Side-chain choices in a minibinder against peptide deformylase

The surface covered by the binder on Hahella chejuensis peptide deformylase combined a largely hydrophobic pocket, loops with exposed backbone groups along its edge, and acidic side chains farther out. The binder, a 77-residue miniprotein, met this surface mainly through its first helix and its C-terminal tail. Every structure and binding outcome described here was computed, and none was measured.

Target sequence: MSKLQILEFPDPRLRTVAKPVQTFDAALGQLIDDMFETMYEAPGIGLAATQVDVHKRIVVIDVSEDKSEPMVFINPDIEVLDGDPEEMQEGCLSVPGFYESVTRIPHVKIRAQDRNGESYEMEARGLLAVCLQHEVDHLNGKLYVDYLSNVKRTRIRKKLEKQHKMRA

Starting binder sequence: DLSPEELKQLRQFIRFYTKPGELTVRDPGGRVRRVEVYRAEEVEDDDDDETVTYRVYYRVDGEERTETFTLPRYQKF

Structure prediction before any mutation:
């Protein structure tokens, strides 16, 4: 397993719309394993392939605190279900050091394929439901900063651009 | 008293919701109970910016209970 480099906002590659996975082979399995390692080392509870410059519809999630509940969502189809909108402070591995309130309905149905290409569906609530929406947004070129005011998003962009310059 | 599995579910609820609310918990035997969180407060602690400790006050089966959880301060999706 190897650590992948995580793209950071405002990198334009984060705006790429991911394409479906068509081939479920050993290379896909290796990518999934690398994504989990990358996510756990960051640390984070979710990672979309877009964030590591792979433009395939792949999401990995583990909301446990002990790495005991790894989940793989390939070619996900998410449907927001009935519920009250709730605010939650979201962070993102691609927007390091920032946490902002985003409003989402924390109740979804998701249909996806596992690493072997077998279809499944589940209903999710709470943290997992928010995480799923956040990660699937990445596959569509959307970031949580897109839900913020223009002022907040510009402040974040400028601070990250400054950090990137100091890093170089 | 809540089982370890039910406490894990309450902990996950608090990670998402830091305000009063209700959740349903399930023990290993499949029994379902409703837990009403009627107060959650941050315990003051200036030692660690990576974690936060909440004291959670809840009601289950008509009885009031208190539990303390130390959680990651932020969720990185």
């Amino acid at each position: 397993m190897s650590k992948l480099q995580i793209l950071e906002f405002p990198d334009p590659r984060l705006r790429t719309v991911a394409k479906p996975v068509q081939t479920f082979d050993a290379a896909l399995g290796q990518l999934i394993d690398d994504m989990f390692e990358t996510m756990y080392e960051a640390p984070g509870i979710g990672l979309a392939a877009t964030q590591v410059d792979v433009h395939k519809r792949i999401v990995v999630i583990d909301v446990s605190e002990d790495k005991s509940e790894p989940m793989v969502f390939i070619n996900p189809d998410i449907e927001v279900l009935d519920g009250d909108p709730e605010e939650m402070q979201e962070g993102c591995l691609s927007v390091p050091g920032f946490y902002e309130s985003v409003t989402r309905i924390p109740h979804v149905k998701i249909r996806a394929q596992d690493r072997n290409g077998e279809s499944y569906e589940m209903e999710a609530r709470g943290l997992l439901a928010v995480c799923l929406q956040h990660e699937v947004d990445h596959l569509n070129g959307k970031l949580y900063v897109d839900y913020l005011s223009n002022v907040k998003r510009t402040r974040i962009r400028k601070k990250l651009e400054k950090q990137h310059k100091m890093r170089a | 008293d809540l089982s370890p599995e039910e406490l894990k579910q309450l902990r996950q609820f608090i990670r998402f919701y830091t305000k009063p609310g209700e959740l349903t918990v399930r023990d290993p035997g499949g029994r379902v109970r409703r837990v009403e969180v009627y107060r959650a407060e941050e315990v003051e602690d200036d030692d660690d910016d990576e974690t936060v400790t909440y004291r959670v006050y809840y009601r289950v089966d008509g009885e009031e209970r208190t539990e303390t959880f130390t959680l990651p301060r932020y969720q990185k999706f």

In the starting design, the binder's Phe77 occupied the pocket, among target residues that included Ile45, Val130, Cys131 and His134, while the tail formed backbone hydrogen bonds with target Ile45 and Gly91. On the binder's first helix, Phe16 rested against the target around Met88 and Leu127, and Arg11 and Arg15 formed salt bridges with target Glu65. Each trial made substitutions in the baseline, meaning the best binder up to that point.

1. Phe16→Leu + Phe77→Met gave a better predicted binder than the starting design. On the helix, Leu16 gave up the ring's contacts with target Met88, Pro106, Gly126 and Val130, lay against target Val63 and Leu127, and gained a backbone hydrogen bond to the latter. In the tail, Met77 kept most of the pocket contacts and added a hydrogen bond from its backbone to target His134. Aliphatic side chains may have fitted these sites more easily than rigid rings, although the binder's Arg15 lost its salt bridge. Both substitutions were carried forward as the new baseline.

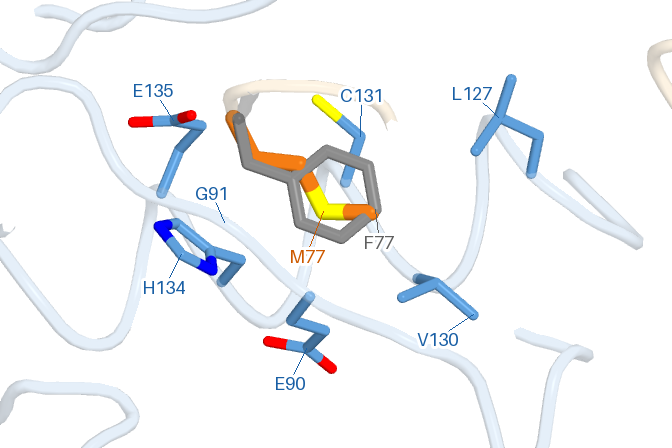
Phe77→Met is shown with the old side chain in gray, the new one in orange, and target residues including Val130, Cys131 and His134 in blue. Each close-up shows one of several predicted models, with close polar atoms joined by dashes; the text goes by what most predictions agree on, which may be fewer bonds.

2. With Tyr17→Asn + Lys76→Arg, predicted affinity fell. Tyr17, on the binder's helix, had lain against target Arg125 and Gly126, which the shorter asparagine only grazed. In the tail, Arg76 retained the lysine's contacts and added a hydrogen bond to the backbone of target Ala42. The lost aromatic packing was a plausible cause, but neither substitution was tested alone, and the baseline stayed as it was.

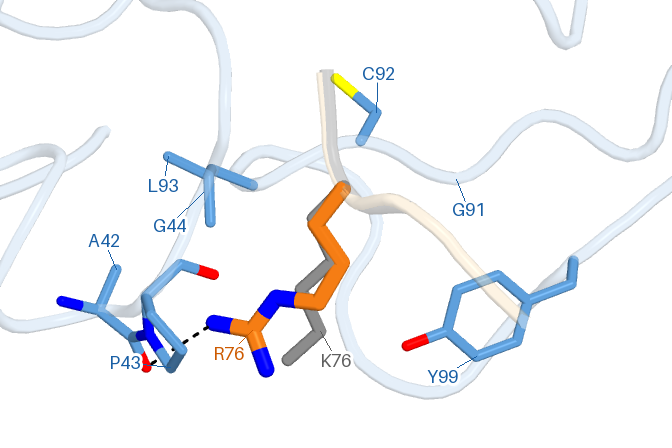
Lys76→Arg is shown beside target Ala42, Leu93 and Tyr99.

3. Lys76→Ile + Met77→Phe was predicted to weaken binding greatly. Ile76 stayed against target Leu93 and Tyr99 and also reached target Gly44 and Cys92. Phe77 added target Leu127 to its pocket contacts but lacked the hydrogen bond to target His134. A β-branched residue next to a rigid ring may have strained the tail, so that touching more of the target did not mean fitting it better. Neither substitution was kept.

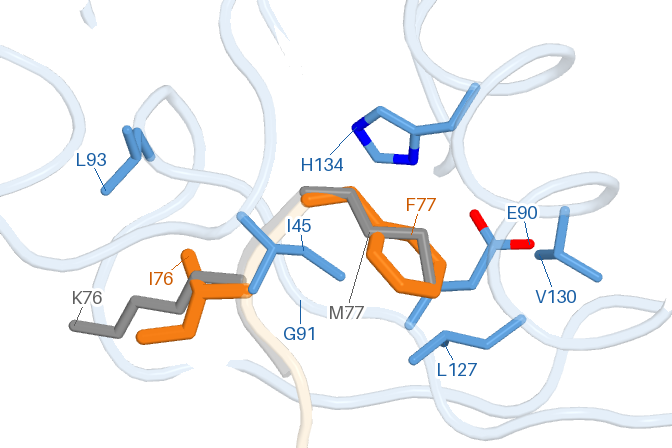
Lys76→Ile + Met77→Phe is shown with target Ile45, Leu93, Leu127 and His134.

4. Arg11→Tyr + Tyr17→Ala made the design much less likely to bind, by the model. In the baseline helix, Arg11 had paired with target Glu65, and Tyr17 had covered target Arg125 and Gly126. The variant could not be placed reliably on the target, so its contacts were unknown. Removing a positive charge and a broad ring together may have deprived the helix of support at both sites. The baseline was retained.

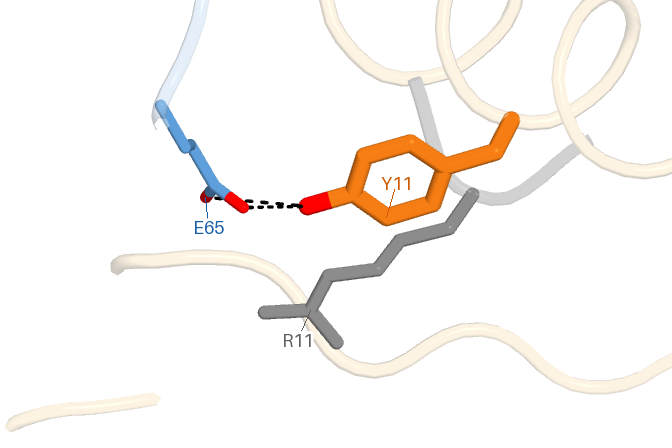
Arg11→Tyr is shown near target Glu65.

5. For Arg11→Tyr + Lys76→Arg, predicted affinity was much lower. Tyr11 touched target Glu65 and hydrogen-bonded to it, but a neutral phenol could not reproduce the salt bridge. Arg76 gained hydrogen bonds to the backbone of target Ala42 and Pro43. Since the same Lys76→Arg substitution had accompanied a smaller loss in trial 2, replacing the binder's Arg11 seemed the likely source of the extra cost. The pair was set aside.

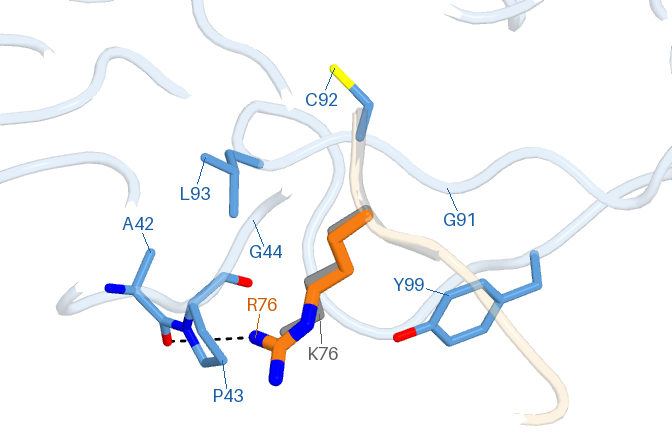
Lys76→Arg is shown with target Ala42, Pro43, Leu93 and Tyr99.

6. Arg11→Lys + Tyr74→Trp produced a far poorer predicted binder. The baseline had used Arg11 to pair with target Glu65 and Tyr74, in the tail, to lie against target Gln89 and Tyr99. No dependable bound arrangement emerged for the variant, so there were no new contacts to explain the loss. Both substitutions preserved chemical class, but lysine's shorter reach or tryptophan's greater bulk could have mattered. The baseline stood.

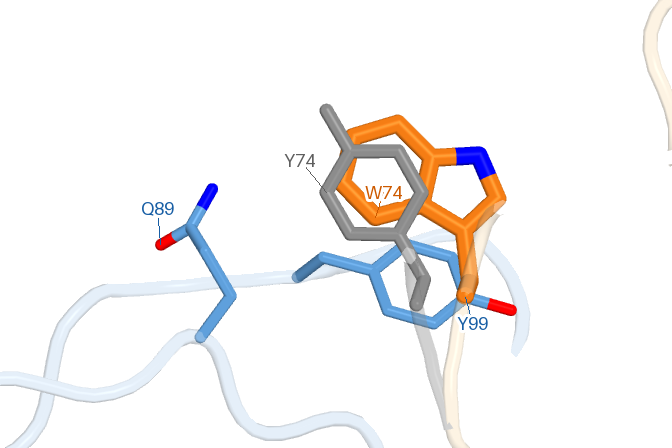
Tyr74→Trp is shown beside target Gln89 and Tyr99.

7. After Lys8→Arg + Leu16→Phe, both on the first helix, predicted affinity fell steeply. Lys8 had formed a salt bridge with target Asp66, whereas Arg8 found no lasting partner despite its equal charge. Phe16 still touched target Val63 and Leu127 but lost the backbone hydrogen bond to the latter. The binder's Arg15 regained its salt bridge with target Glu65, which apparently did not make up for these losses. Neither substitution was carried forward.

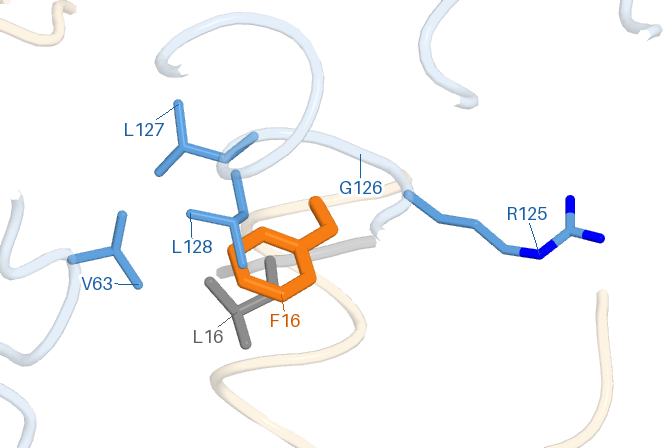
Leu16→Phe is shown among target Val63, Gly126, Leu127 and Leu128.

8. Arg11→Lys + Arg15→Val was predicted to weaken binding severely. These binder arginines, about a helical turn apart, had both contacted target Glu65, and Arg15 had also hydrogen-bonded to the backbone of target Val63. The variant's position on the target was too uncertain for contacts to be read. Valine's side chain could supply neither charge nor a hydrogen bond, and lysine may have been an incomplete replacement for arginine. The baseline was unchanged.

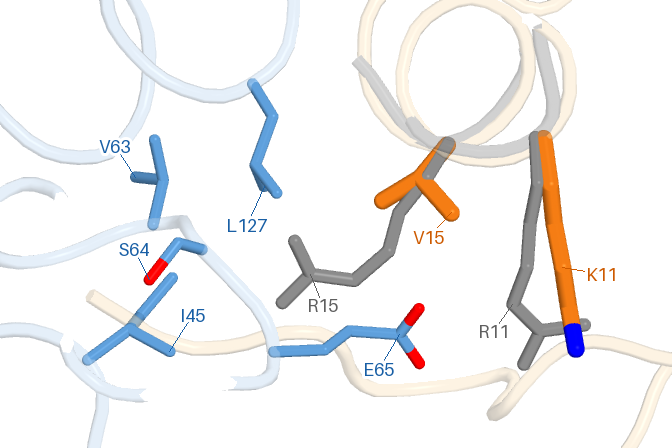
Arg11→Lys + Arg15→Val is shown near target Val63, Ser64 and Glu65, with the variant superimposed on the earlier design's pose.

9. Leu16→Phe on its own gave a poorer predicted binder. The ring left target Val63 for a patch that included target Glu86, Met88 and Pro106, and the backbone hydrogen bond to target Leu127 disappeared. Elsewhere, the binder's Lys8, Tyr17 and Tyr74 lost their respective contacts with target Asp66, Arg125 and Gln89, suggesting that the ring shifted how the binder sat. Leucine was therefore kept. Comparison with the larger loss in trial 7 implied that Lys8→Arg had carried a cost of its own there.

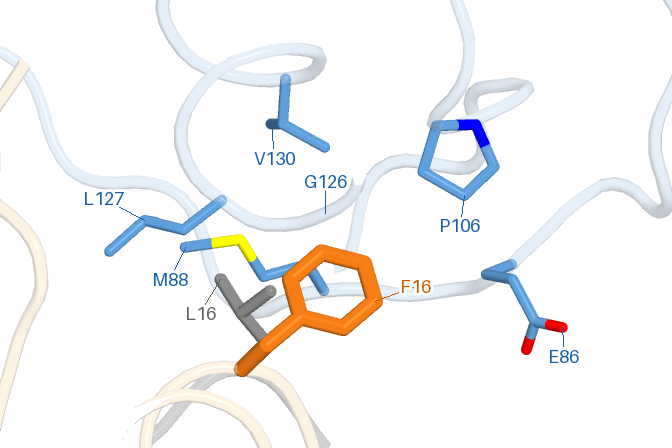
Leu16→Phe is shown with target Glu86, Met88, Pro106 and Leu127, with the old binder superimposed on the new pose.

10. With Lys76→Asp, predicted affinity rose. This tail residue kept its backbone hydrogen bond with target Ile45 and its packing against target Leu93 and Tyr99. The aspartate also formed hydrogen bonds to the backbone of target Cys92 and to target Tyr99. A short hydrogen-bond acceptor probably suited this loop better than the long, positively charged lysine, whose side chain could only donate. The gain came despite a lost contact between binder Gln75 and target Leu127, and Asp76 became part of the baseline.

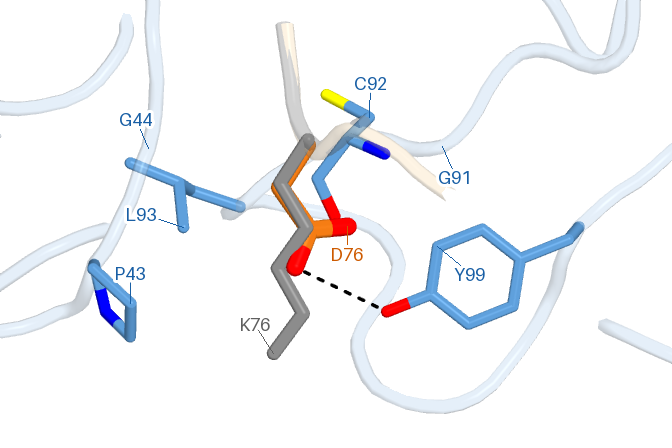
Lys76→Asp is shown beside target Cys92, Leu93 and Tyr99.

11. Arg15→Lys + Met77→His left the design far less likely to bind, by the model, than the new baseline. Arg15 had linked the helix to target Val63 and Glu65, by now with a salt bridge to the latter, and Met77 had filled the pocket. The prediction offered no trustworthy placement of the variant. A polar imidazole may have been ill suited to the space between target Ile45 and Val130, but its effect could not be separated from the lysine's. Both substitutions were dropped.

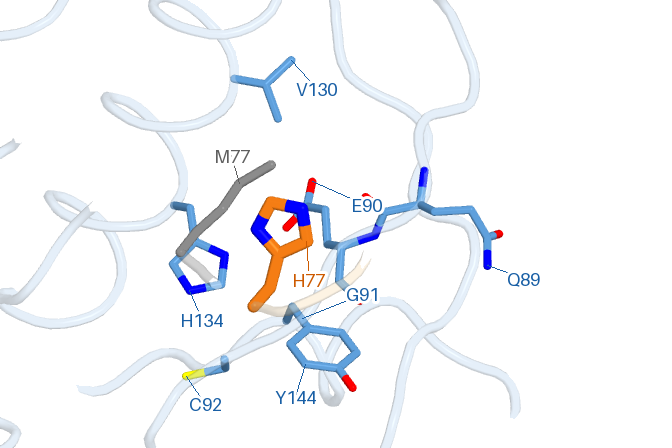
Met77→His is shown near target Glu90, Gly91, Val130 and His134, with the variant overlaid on the earlier design's pose.

12. Gln12→Val + Leu16→Pro resulted in much lower predicted affinity. Binder position 12 made only glancing contact with either side chain. Pro16 touched target Met88 and Leu127 but lost leucine's contact with target Val63 and its backbone hydrogen bond, while the binder's Tyr17 came away from target Arg125 and Gly126. Proline, with its constrained ring and no amide hydrogen, probably distorted this end of the helix, though the β-branched valine may also have destabilized it. The baseline remained in place.

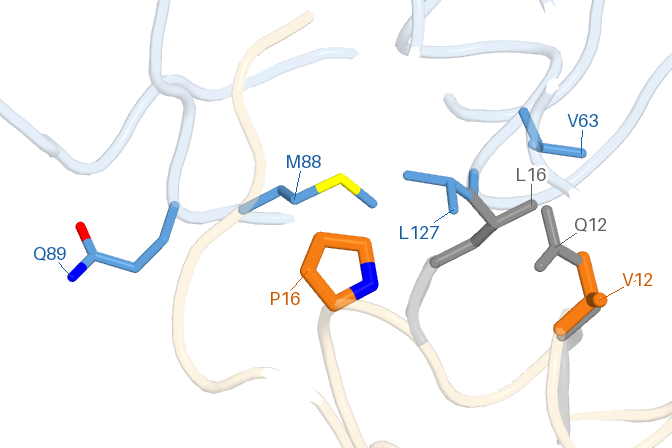
Gln12→Val + Leu16→Pro is shown with target Val63, Met88, Gln89 and Leu127, with the old binder overlaid on the new pose.

13. Arg11→Asn + Met77→Tyr made a much poorer predicted binder. On the helix, Asn11 offered target Glu65 a hydrogen bond in place of a salt bridge. Tyr77 kept the pocket contacts, reached target Leu127 and hydrogen-bonded to the backbone of target Gln89. The lost charge, the bulk of a ring in the pocket, or both may have outweighed those additions. Neither substitution was retained.

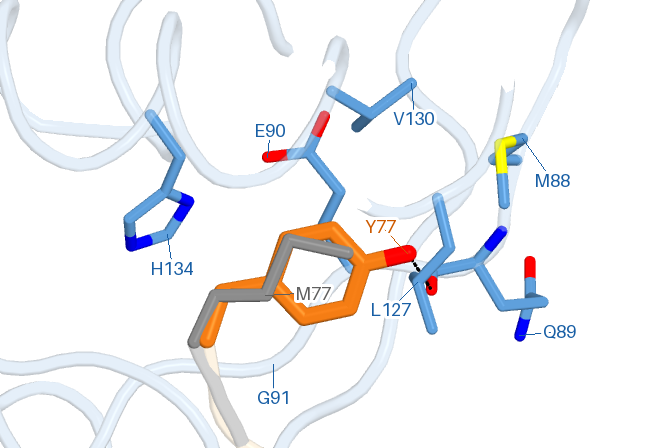
Met77→Tyr is shown among target Gln89, Leu127, Val130 and His134.

14. With Leu16→Ala + Asp76→Ile, predicted affinity fell sharply. The small Ala16 touched target Gly126 and Leu127, but no longer reached target Val63 or made the backbone hydrogen bond. Ile76 lay against the same loop as aspartate but lacked the hydrogen bonds to target Cys92 and Tyr99. Nonpolar contact seemed a poor exchange for those bonds, although lost packing at the helix could also have contributed. The baseline was kept.

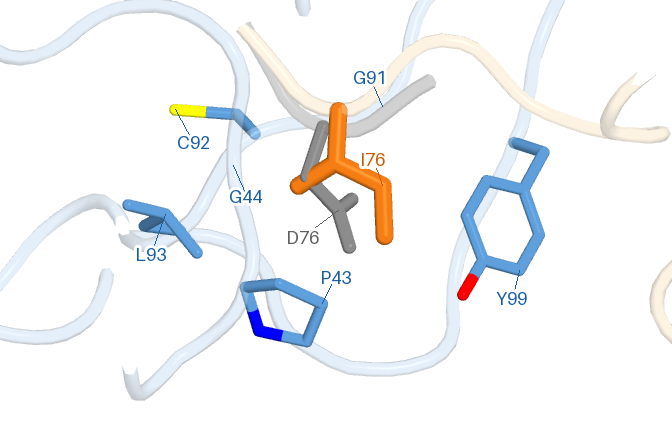
Asp76→Ile is shown beside target Gly44, Cys92, Leu93 and Tyr99.

15. Arg11→Glu + Arg15→Lys was predicted to weaken binding by a wide margin. Lys15 preserved both the hydrogen bond to the backbone of target Val63 and the salt bridge with target Glu65, whereas Glu11 made no persistent contact. The charge reversal was thus the more likely cause, since it removed a salt bridge and put a carboxylate on a helix facing an acidic loop. This pair was not carried forward.

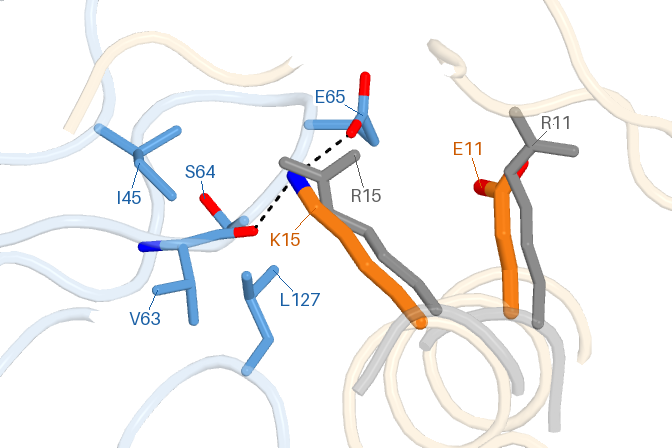
Arg11→Glu + Arg15→Lys is shown with target Val63, Glu65 and Leu127.

16. For Tyr74→Asn + Met77→Phe, both in the tail, predicted affinity was far lower. Asn74 still touched target Tyr99, while Phe77 gained target Met88 and Leu127 but lost target Cys131. The effects extended to the binder's helix, where Leu16 lost its contact with target Val63 and its backbone hydrogen bond, and Tyr17 left target Arg125. The altered tail may have kept the helix from seating properly. The baseline did not change.

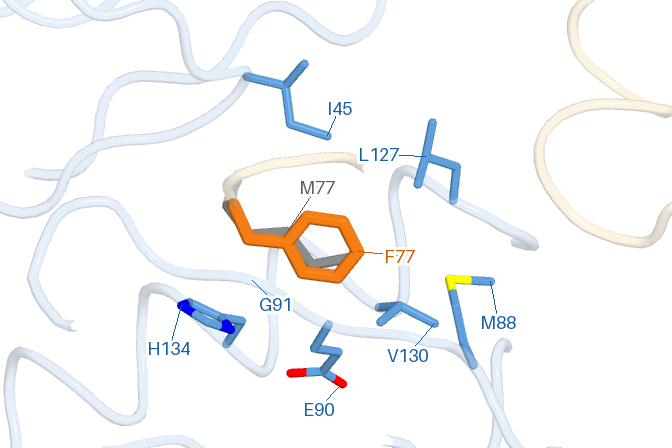
Met77→Phe is shown among target Ile45, Met88, Leu127, Val130 and His134.

17. Arg15→Phe + Lys19→His made the design much less likely to bind, by the model. Phe15 lay against target Glu65 and Leu127 but could form neither arginine's salt bridge nor its hydrogen bond to target Val63. In the loop after the helix, His19 only brushed target Glu86, with which Lys19 had formed a salt bridge. Two largely neutral rings probably matched this acidic surface less well than the charges they replaced. Both were discarded.

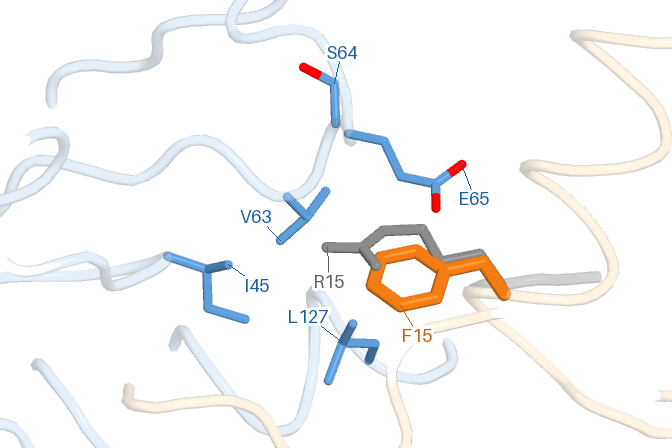
Arg15→Phe is shown near target Val63, Glu65 and Leu127.

18. Leu16→Arg + Gln75→Phe was predicted to strengthen binding. Arg16 kept leucine's contact with target Val63 and its backbone hydrogen bond with target Leu127, and added a salt bridge with target Glu69. Its flexible hydrocarbon stem apparently stood in for leucine while its charged tip reached farther. In the tail, Phe75 kept glutamine's contacts with target Ile45 and Gly91 and added hydrophobic packing against target Leu127. Either substitution or both could have produced the gain, and they entered the baseline together.

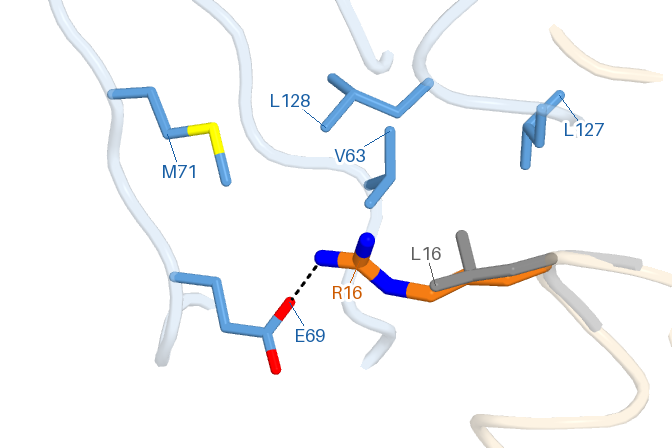
Leu16→Arg is shown with target Val63, Glu69, Met71 and Leu127.

The best design overall came from trial 18 and differed from the start by Phe16→Arg + Gln75→Phe + Lys76→Asp + Phe77→Met. Its predicted affinity was far higher than the starting design's, and its interface was modelled with confidence.

Final binder sequence: DLSPEELKQLRQFIRRYTKPGELTVRDPGGRVRRVEVYRAEEVEDDDDDETVTYRVYYRVDGEERTETFTLPRYFDM

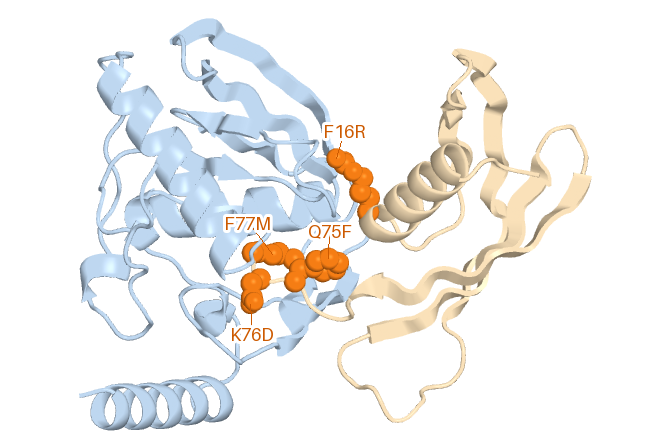
The whole final complex is shown with the target in pale blue, the binder in pale orange, and the side chains that differ from the start as orange spheres.

Taken together, the predictions favored a binder tail whose backbone hydrogen-bonded to target Ile45 and Gly91. The preferred side chains were a flexible, hydrophobic methionine at binder position 77 for the pocket, and a short acceptor, aspartate, at 76 for target Cys92 and Tyr99. The binder's aromatic Phe75 and Tyr74 lay against target Leu127 and Tyr99, respectively.

Along the binder's helix and the following loop, the predictions favored positive charges facing the target's acids: Lys8 opposite Asp66, Arg11 and Arg15 opposite Glu65, Arg16 opposite Glu69, and Lys19 opposite Glu86. Binder position 16 did best with an aliphatic portion long enough to reach target Val63, as in leucine or arginine, and position 17 with a tyrosine against target Arg125 and Gly126.

The predictions disfavored binders with rings at 77, isoleucine or arginine at 76, or phenylalanine, proline or alanine at 16, as well as those that replaced the helix's salt-bridging residues, even with the same charge. Most of these preferences came from paired substitutions, so the firmest were the two tested alone: leucine over phenylalanine at 16, and aspartate over lysine at 76.